Recognition of an archease surface by a nanobody

A lone tyrosine, set in a loop, is the only aromatic residue at this site on the protein archease from the TACK group of archaea. Around it lie acidic residues, lysines and aliphatic side chains. The structures and binding effects described here all come from computation, not experiment.

Target: MVSMTGGYRFLPHTADIKVEAWGSDLEEAFKYAGIAFSDIIVDVSKVKKKLSREFDADGGDIQELLYNFIERLILFVDLENIIFSDFNIDMKKASTYILNCTAYGDYIDPDIHGYKTLVKAITYHEMEIIEMPEKILIRYVVDI

Starting nanobody: EVQLVESGGGLVQAGGSLRLSCVASGIILEEHKMAWYRQPPGNERDWVATIIKGNINYADSVKGRFTVSRDNAKNTLYLQMNSLEPEDTATYYCWDANAKIWGQGTLVTVSS

In silico complex, binder last:
């Protein structure tokens, strides 16, 4: 028996896009936060795993780690025209929080992937990390 | 109404050069994320280059040979293509990511 415990949805927002993502642990919650980010820009269900990229992020707390993680994804879109549909994430806490990621996706083709909108930046405004007994909940806002 | 019109394509010998133009109307091109794509005959469309503000990024296959520039007064985006190879044969398209619109395309044929 295999259960999918993670997910995401978009919350109402007047001017920007707000994501709520979750998982059974922090790594799974970050995975769905990343998938949600891609689904802002394209129809993520259309993104095949034709390539991969490895990268790291760190932060002094979990919010900073999330900010830096999503900012790296913004940079892959802006600098390399790459969008990801899946993530393999390892996290560790040492003197700071450290994230090691292999991300899987494709070069963006607007017609194949269903281009939706641009993302300018992630913000700390309204960012939340909420620990519950059986899940981790993440909320973040991107400027569009 | 936003329109993008590409021009400058044609037949060129390998090693040669061409400059493509994309004239925009209905937008201020400088304020938009613009890209060049190309579609080789019988193949999927490939990303070539993107410009947003003053930042320009290129696909690996064209780095060092292709240069994007912009003339804001003419609301025109350019693609300078040097050291052309037969593999560069494609229809070249201008894409506006903000307006979500393509140009009609311009055919470049590179002969050996």
């Amino acid at each position: 028996m295999v259960s999918m415990t993670g997910g995401y949805r978009f919350l109402p927002h007047t001017a920007d896009i707000k994501v709520e993502a979750w998982g059974s642990d922090l790594e799974e919650a970050f995975k769905y936060a990343g998938i949600a980010f891609s689904d802002i820009i394209v129809d993520v269900s259309k993104v095949k795993k034709k390539l991969s990229r490895e990268f790291d992020a760190d932060g002094g707390d979990i919010q900073e780690l999330l900010y830096n993680f999503i900012e790296r994804l913004i940079l892959f879109v802006d600098l390399e025209n790459i969008i990801f549909s899946d993530f393999n994430i390892d996290m560790k806490k040492a003197s700071t929080y450290i994230l090691n990621c292999t991300a899987y996706g494709d070069y963006i083709d607007p017609d194949i992937h269903g281009y939706k909108t641009l993302v300018k930046a992630i913000t700390y405004h309204e960012m939340e990390i909420i620990e519950m007994p059986e899940k981790i909940l993440i909320r973040y806002v991107v400027d569009i | 109404e936003v329109q993008l019109v590409e021009s400058g394509g044609g037949l060129v010998q390998a090693g040669g050069s061409l400059r493509l133009s994309c004239v925009a109307s209905g937008i201020i091109l400088e304020e938009h994320k613009m890209a060049w794509y190309r579609q080789p005959p019988g193949n999927e469309r490939d990303w070539v280059a993107t410009i947003i503000k003053g930042n320009i990024n290129y696909a690996d296959s064209v780095k060092g040979r292709f240069t994007v520039s912009r003339d804001n007064a003419k609301n025109t985006l350019y693609l300078q293509m040097n050291s052309l190879e037969p593999e560069d044969t494609a229809t070249y398209y201008c894409w506006d990511a903000n307006a979500k619109i393509w140009g009609q395309g311009t055919l470049v044929t590179v002969s050996s």

Residues are numbered sequentially along each chain, without an antibody scheme. Each variant is made from, and compared with, the best design so far, called the reference.

1. The first variant is Asn57→Tyr/Ala97→Asp. In the binder's CDR2, Asn57 hydrogen-bonds to the backbone of target Asp78 and rests on Leu79, while Ala97 in CDR3 lies against target Tyr115. Predicted affinity falls sharply, and no reliable pose emerges. A lost hydrogen bond or a charge placed against the ring could be responsible.

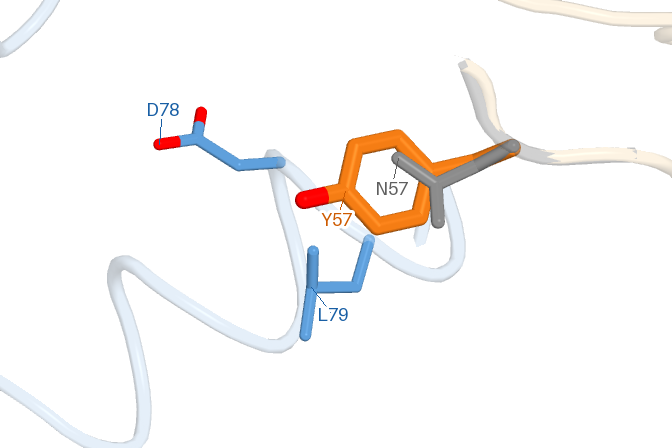
Asn57→Tyr, overlaid on the reference pose near target Asp78 and Leu79, with the old side chain gray, the new one orange and the target's residues blue. Throughout, dashed lines are the polar contacts of just the one model drawn; the text follows the consensus of the predictions, so the two can differ.

2. Asn57→Leu/Asn98→Arg replaces the same CDR2 amide and a CDR3 residue that only grazes target Leu118. The modelled interface deteriorates badly, leaving the binder's placement uncertain. Leucine matches asparagine in size but has no hydrogen-bonding group, which may matter, as may the bulky arginine.

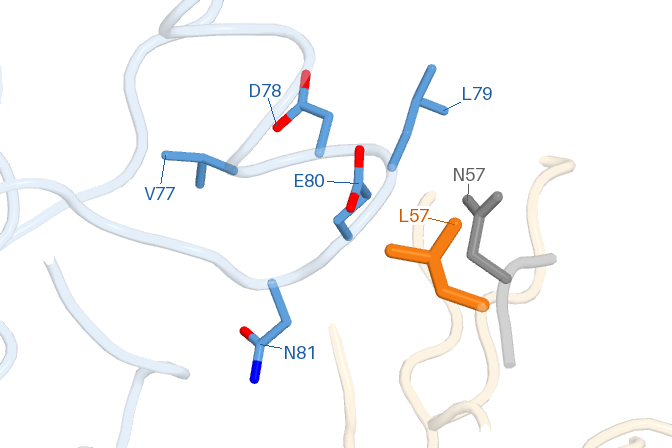
Asn57→Leu beside target residues Val77 to Asn81.

3. Three CDR3 swaps come together in Ala97→Ile/Asn98→Ser/Lys100→Ser. Ala97 and Asn98 meet target Tyr115 and Leu118, respectively, and Lys100 lies along target Lys116, hydrogen-bonding to its backbone. Predicted affinity is much lower, with no dependable pose. Serine may be too short to stand in for lysine, though the effects cannot be separated.

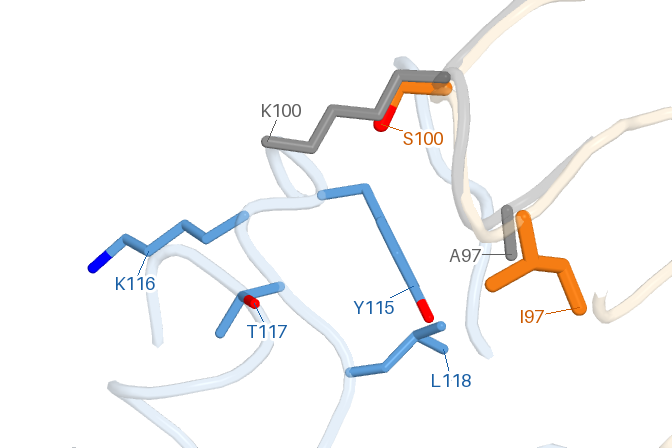
Lys100→Ser and Ala97→Ile, overlaid on the reference pose near target Tyr115 to Leu118.

4. Ile28→Thr/Glu31→Asp alters two CDR1 residues with no steady hold on the target. Predicted binding is improved, and this variant becomes the reference. Neither new residue makes steady contact, but the binder's framework Arg45, already paired with target Asp111, gains a salt bridge to Asp109. Any link to the swaps is presumably indirect.

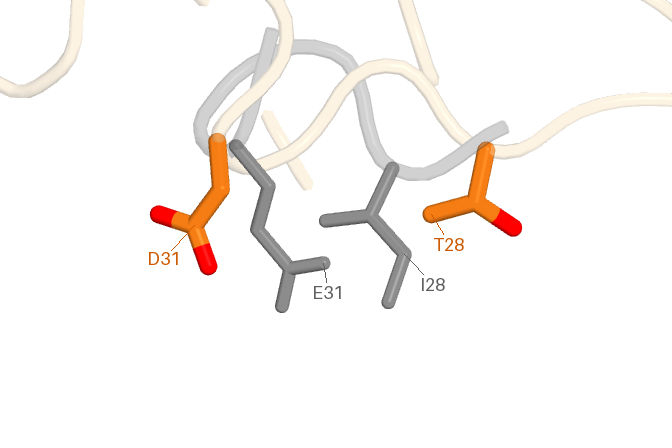
Glu31→Asp and Ile28→Thr, with no target residue close enough to be drawn.

5. In Ile52→Trp/Asn55→Tyr/Ala97→Ser, the two CDR2 residues being replaced lack steady contacts, and Ala97 touches target Tyr115. Predicted affinity rises, and all three swaps pass into the new reference. Trp52 now spans target Asp78, Leu118 and Lys120, Ser97 stays against Tyr115, and Tyr55 finds no steady partner. The broad indole plausibly covers surface that isoleucine cannot reach, although its contribution is not isolated.

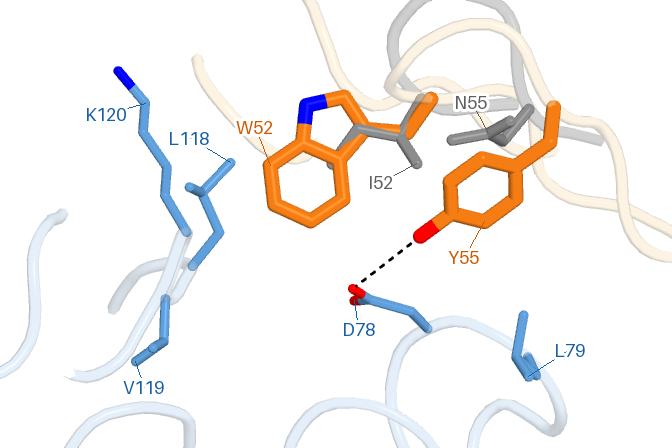
Ile52→Trp and Asn55→Tyr near target Asp78, Leu79, Leu118 and Lys120.

6. Trp52→Ile/Lys53→Asp/Tyr55→Asn removes that indole, a CDR2 lysine that brushes target Lys120, and the noncontacting tyrosine. This combination is predicted to diminish binding greatly and yields no trustworthy pose. Ile52 and Asn55 both served in earlier references, so Asp53 may add to the cost of the lost packing.

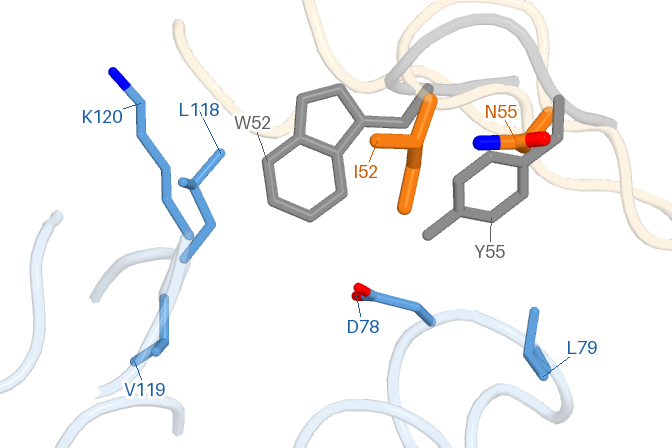
Trp52→Ile and Tyr55→Asn, overlaid on the reference pose near target Asp78, Leu118 and Lys120.

7. Lys53→Arg/Tyr55→His changes the binder's light contact with target Lys120 and, again, the ring with no steady partner. Predicted binding is severely reduced, and the complex cannot be modelled with confidence. The contacts do not explain so large an effect; the shape of CDR2 may be involved.

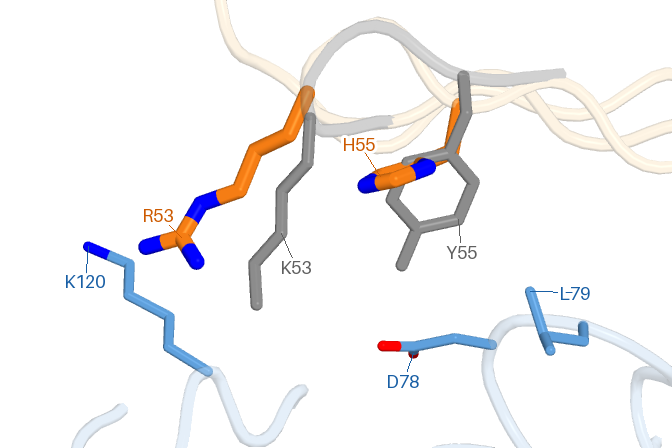
Lys53→Arg and Tyr55→His, overlaid on the reference pose near target Asp78, Leu79 and Lys120.

8. The swaps Lys33→Arg/Ser97→Thr affect the CDR1 salt bridge to target Asp78 and the CDR3 contact with Tyr115. The modelled interface deteriorates markedly. Arg33 keeps the bridge and adds a hydrogen bond to the backbone of target Val77, and Thr97 reaches Leu118 as well as Tyr115. Yet Trp52 loses all three of its partners, suggesting that the larger side chains crowd it out.

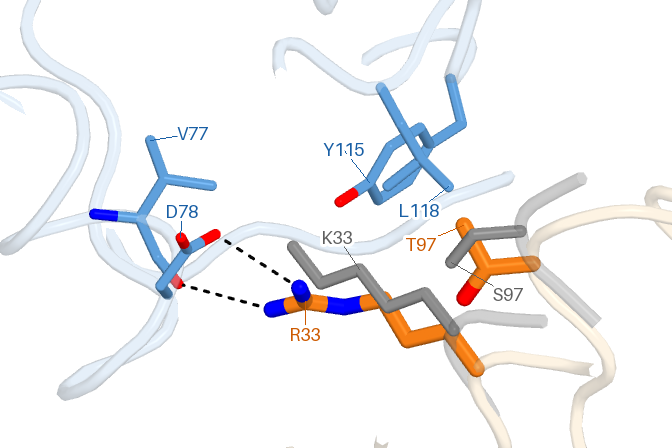
Lys33→Arg and Ser97→Thr among target Val77, Asp78, Tyr115 and Leu118.

9. Trp52→Ile/Ser97→Ala restores two starting residues, replacing the indole on target Asp78, Leu118 and Lys120 and the serine on Tyr115. Predicted affinity is lower. Ala97 still meets Tyr115 and adds a hydrogen bond through its backbone, whereas Ile52 scarcely reaches Asp78. The missing tryptophan surface is therefore the likelier cause.

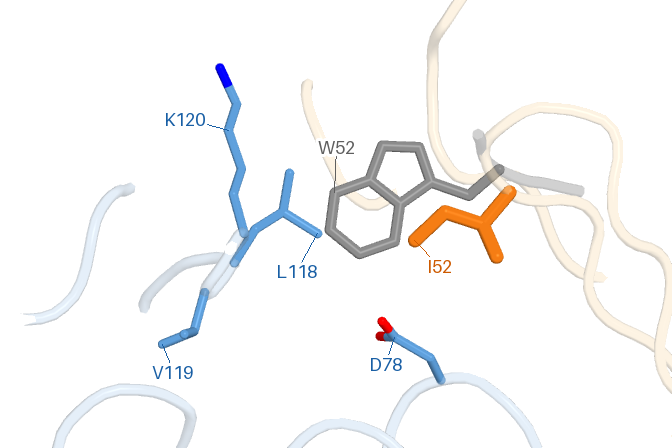
Trp52→Ile facing target Asp78, Leu118, Val119 and Lys120.

10. Ser97→Lys/Asn98→Leu changes the CDR3 neighbors that touch target Tyr115 and skim Leu118. Predicted affinity falls steeply, without a credible pose. Burying a lysine charge could be costly, or the loop may depend on Asn98.

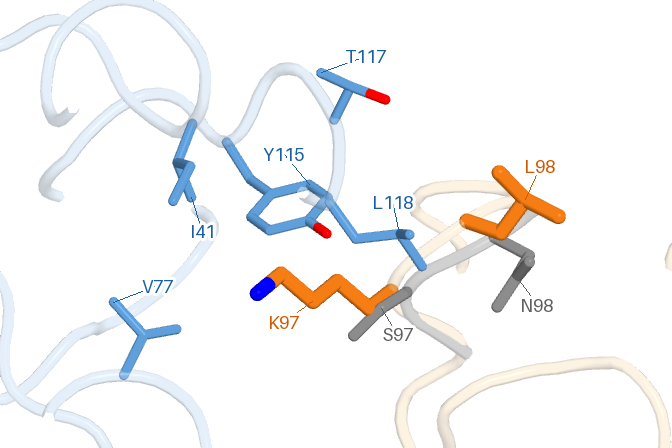
Ser97→Lys and Asn98→Leu, overlaid on the reference pose near target Val77, Tyr115 and Leu118.

11. With Trp52→Tyr/Ser97→Phe, new rings replace the indole over target Asp78, Leu118 and Lys120 and the serine at Tyr115. Predicted binding is essentially unchanged, and the reference stands. Tyr52 makes only faint contact with Lys120, while Phe97 lies against Tyr115. Aromatic packing there may offset the contacts lost at 52, and position 97 evidently need not be small.

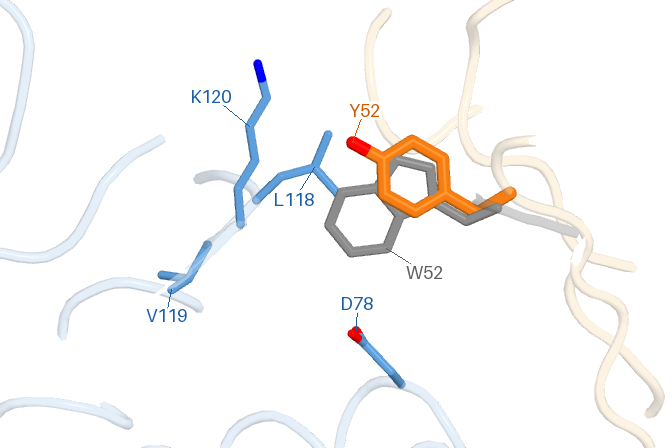
Trp52→Tyr facing target Asp78, Leu118, Val119 and Lys120.

12. Ile56→Thr/Lys100→Arg alters a CDR2 residue with no steady contact and the CDR3 lysine, which in this reference touches target Tyr115 and hydrogen-bonds to the Lys116 backbone. Predicted affinity stays about level, so neither swap is kept. Thr56 remains unengaged and Arg100 reproduces both interactions, suggesting that either long, basic side chain can serve.

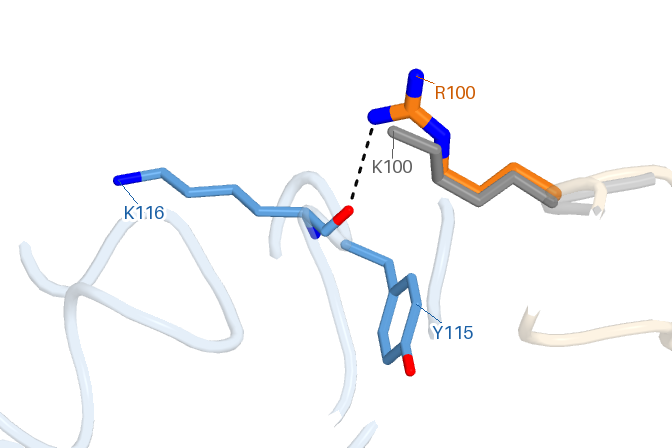
Lys100→Arg beside target Tyr115 and Lys116.

13. Asn57→Leu/Asn98→Thr replaces the binder's amides at target Asp78 and Leu79 and at the edge of Leu118. Predicted affinity is far lower, and the pose is unresolved. The echo of variant 2 points to the lost hydrogen bond at 57, but both variants also remove Asn98.

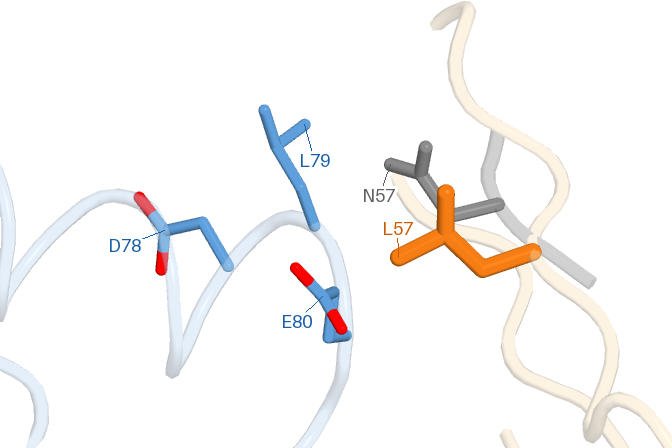
Asn57→Leu beside target Asp78, Leu79 and Glu80.

14. Lys33→Arg/Trp52→Ile/Tyr55→Asn changes both the salt bridge and the indole at target Asp78, along with the noncontacting tyrosine. The set is predicted to diminish binding drastically, and no convincing pose is found. Arg33 now accompanies a large predicted loss with or without Trp52, so crowding the indole may not be its only drawback.

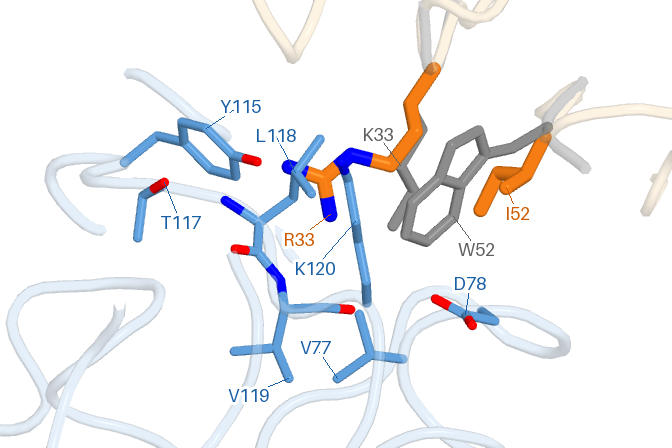
Trp52→Ile and Lys33→Arg, overlaid on the reference pose near target Val77, Asp78, Leu118 and Lys120.

15. In Lys53→Asp/Tyr55→Asn/Asn57→Phe, CDR2 gives up the lysine grazing target Lys120, the unpartnered tyrosine and the amide bonded to Asp78. Predicted binding is strongly reduced. Phe57 lies on Asp78 and Leu79 without the hydrogen bond, Asp53 and Asn55 make no steady contact, and the binder's Lys100 slips off Tyr115. Nonpolar contact at 57 may be a poor substitute for the amide, though all three swaps could contribute.

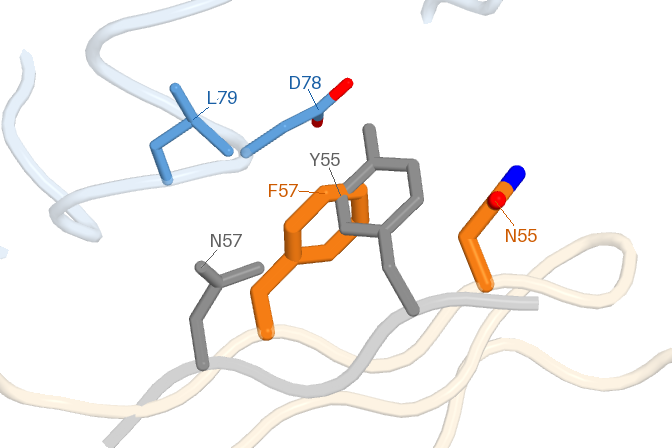
Asn57→Phe and Tyr55→Asn near target Asp78 and Leu79.

The best design overall is variant 5, which carries Ile28→Thr/Glu31→Asp/Ile52→Trp/Asn55→Tyr/Ala97→Ser. Its predicted affinity is much higher than that of the starting nanobody, and its interface is modelled with moderate confidence.

Final nanobody: EVQLVESGGGLVQAGGSLRLSCVASGITLEDHKMAWYRQPPGNERDWVATIWKGYINYADSVKGRFTVSRDNAKNTLYLQMNSLEPEDTATYYCWDSNAKIWGQGTLVTVSS

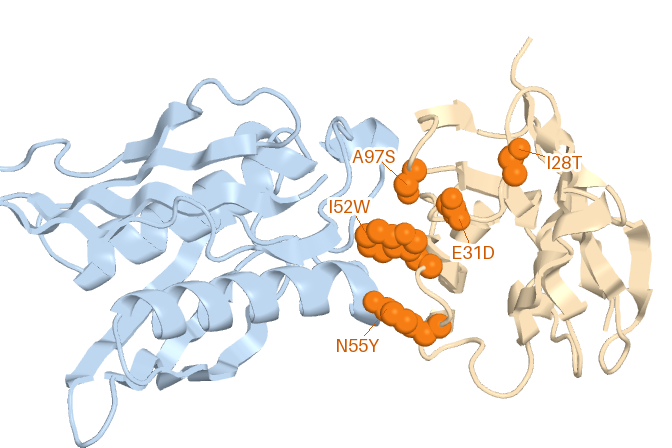
The final complex, with the target pale blue, the binder pale orange and the side chains that differ from the start as orange spheres.

The predictions favor three binder residues around target Asp78: Lys33 for the salt bridge, Asn57 for the backbone hydrogen bond, and a broad aromatic at 52, preferably tryptophan, that also covers Leu118 and Lys120. At target Tyr115 they favor Trp95, an uncharged residue at 97 (serine, alanine, or phenylalanine alongside Tyr52), and lysine or arginine at 100 to reach the Lys116 backbone.

The framework supplies the rest, although no variant tests it. The binder's Arg45 pairs with target Asp109 and Asp111, and Trp47 lies on Glu80 and Asn81. Tyr37 and Trp102 join Trp95 against target Pro110, with Tyr37 hydrogen-bonding to Asn81 and the Ile108 backbone, and Trp102 to Asp111.

The predictions disfavor arginine at binder position 33, hydrophobic or aromatic replacements at 57, and charged or β-branched residues at 97. They also favor leaving Lys53, Tyr55 and Asn98 alone despite their scant contacts. All of these cautions rest on swaps made in combination, so none fixes the blame on a single residue.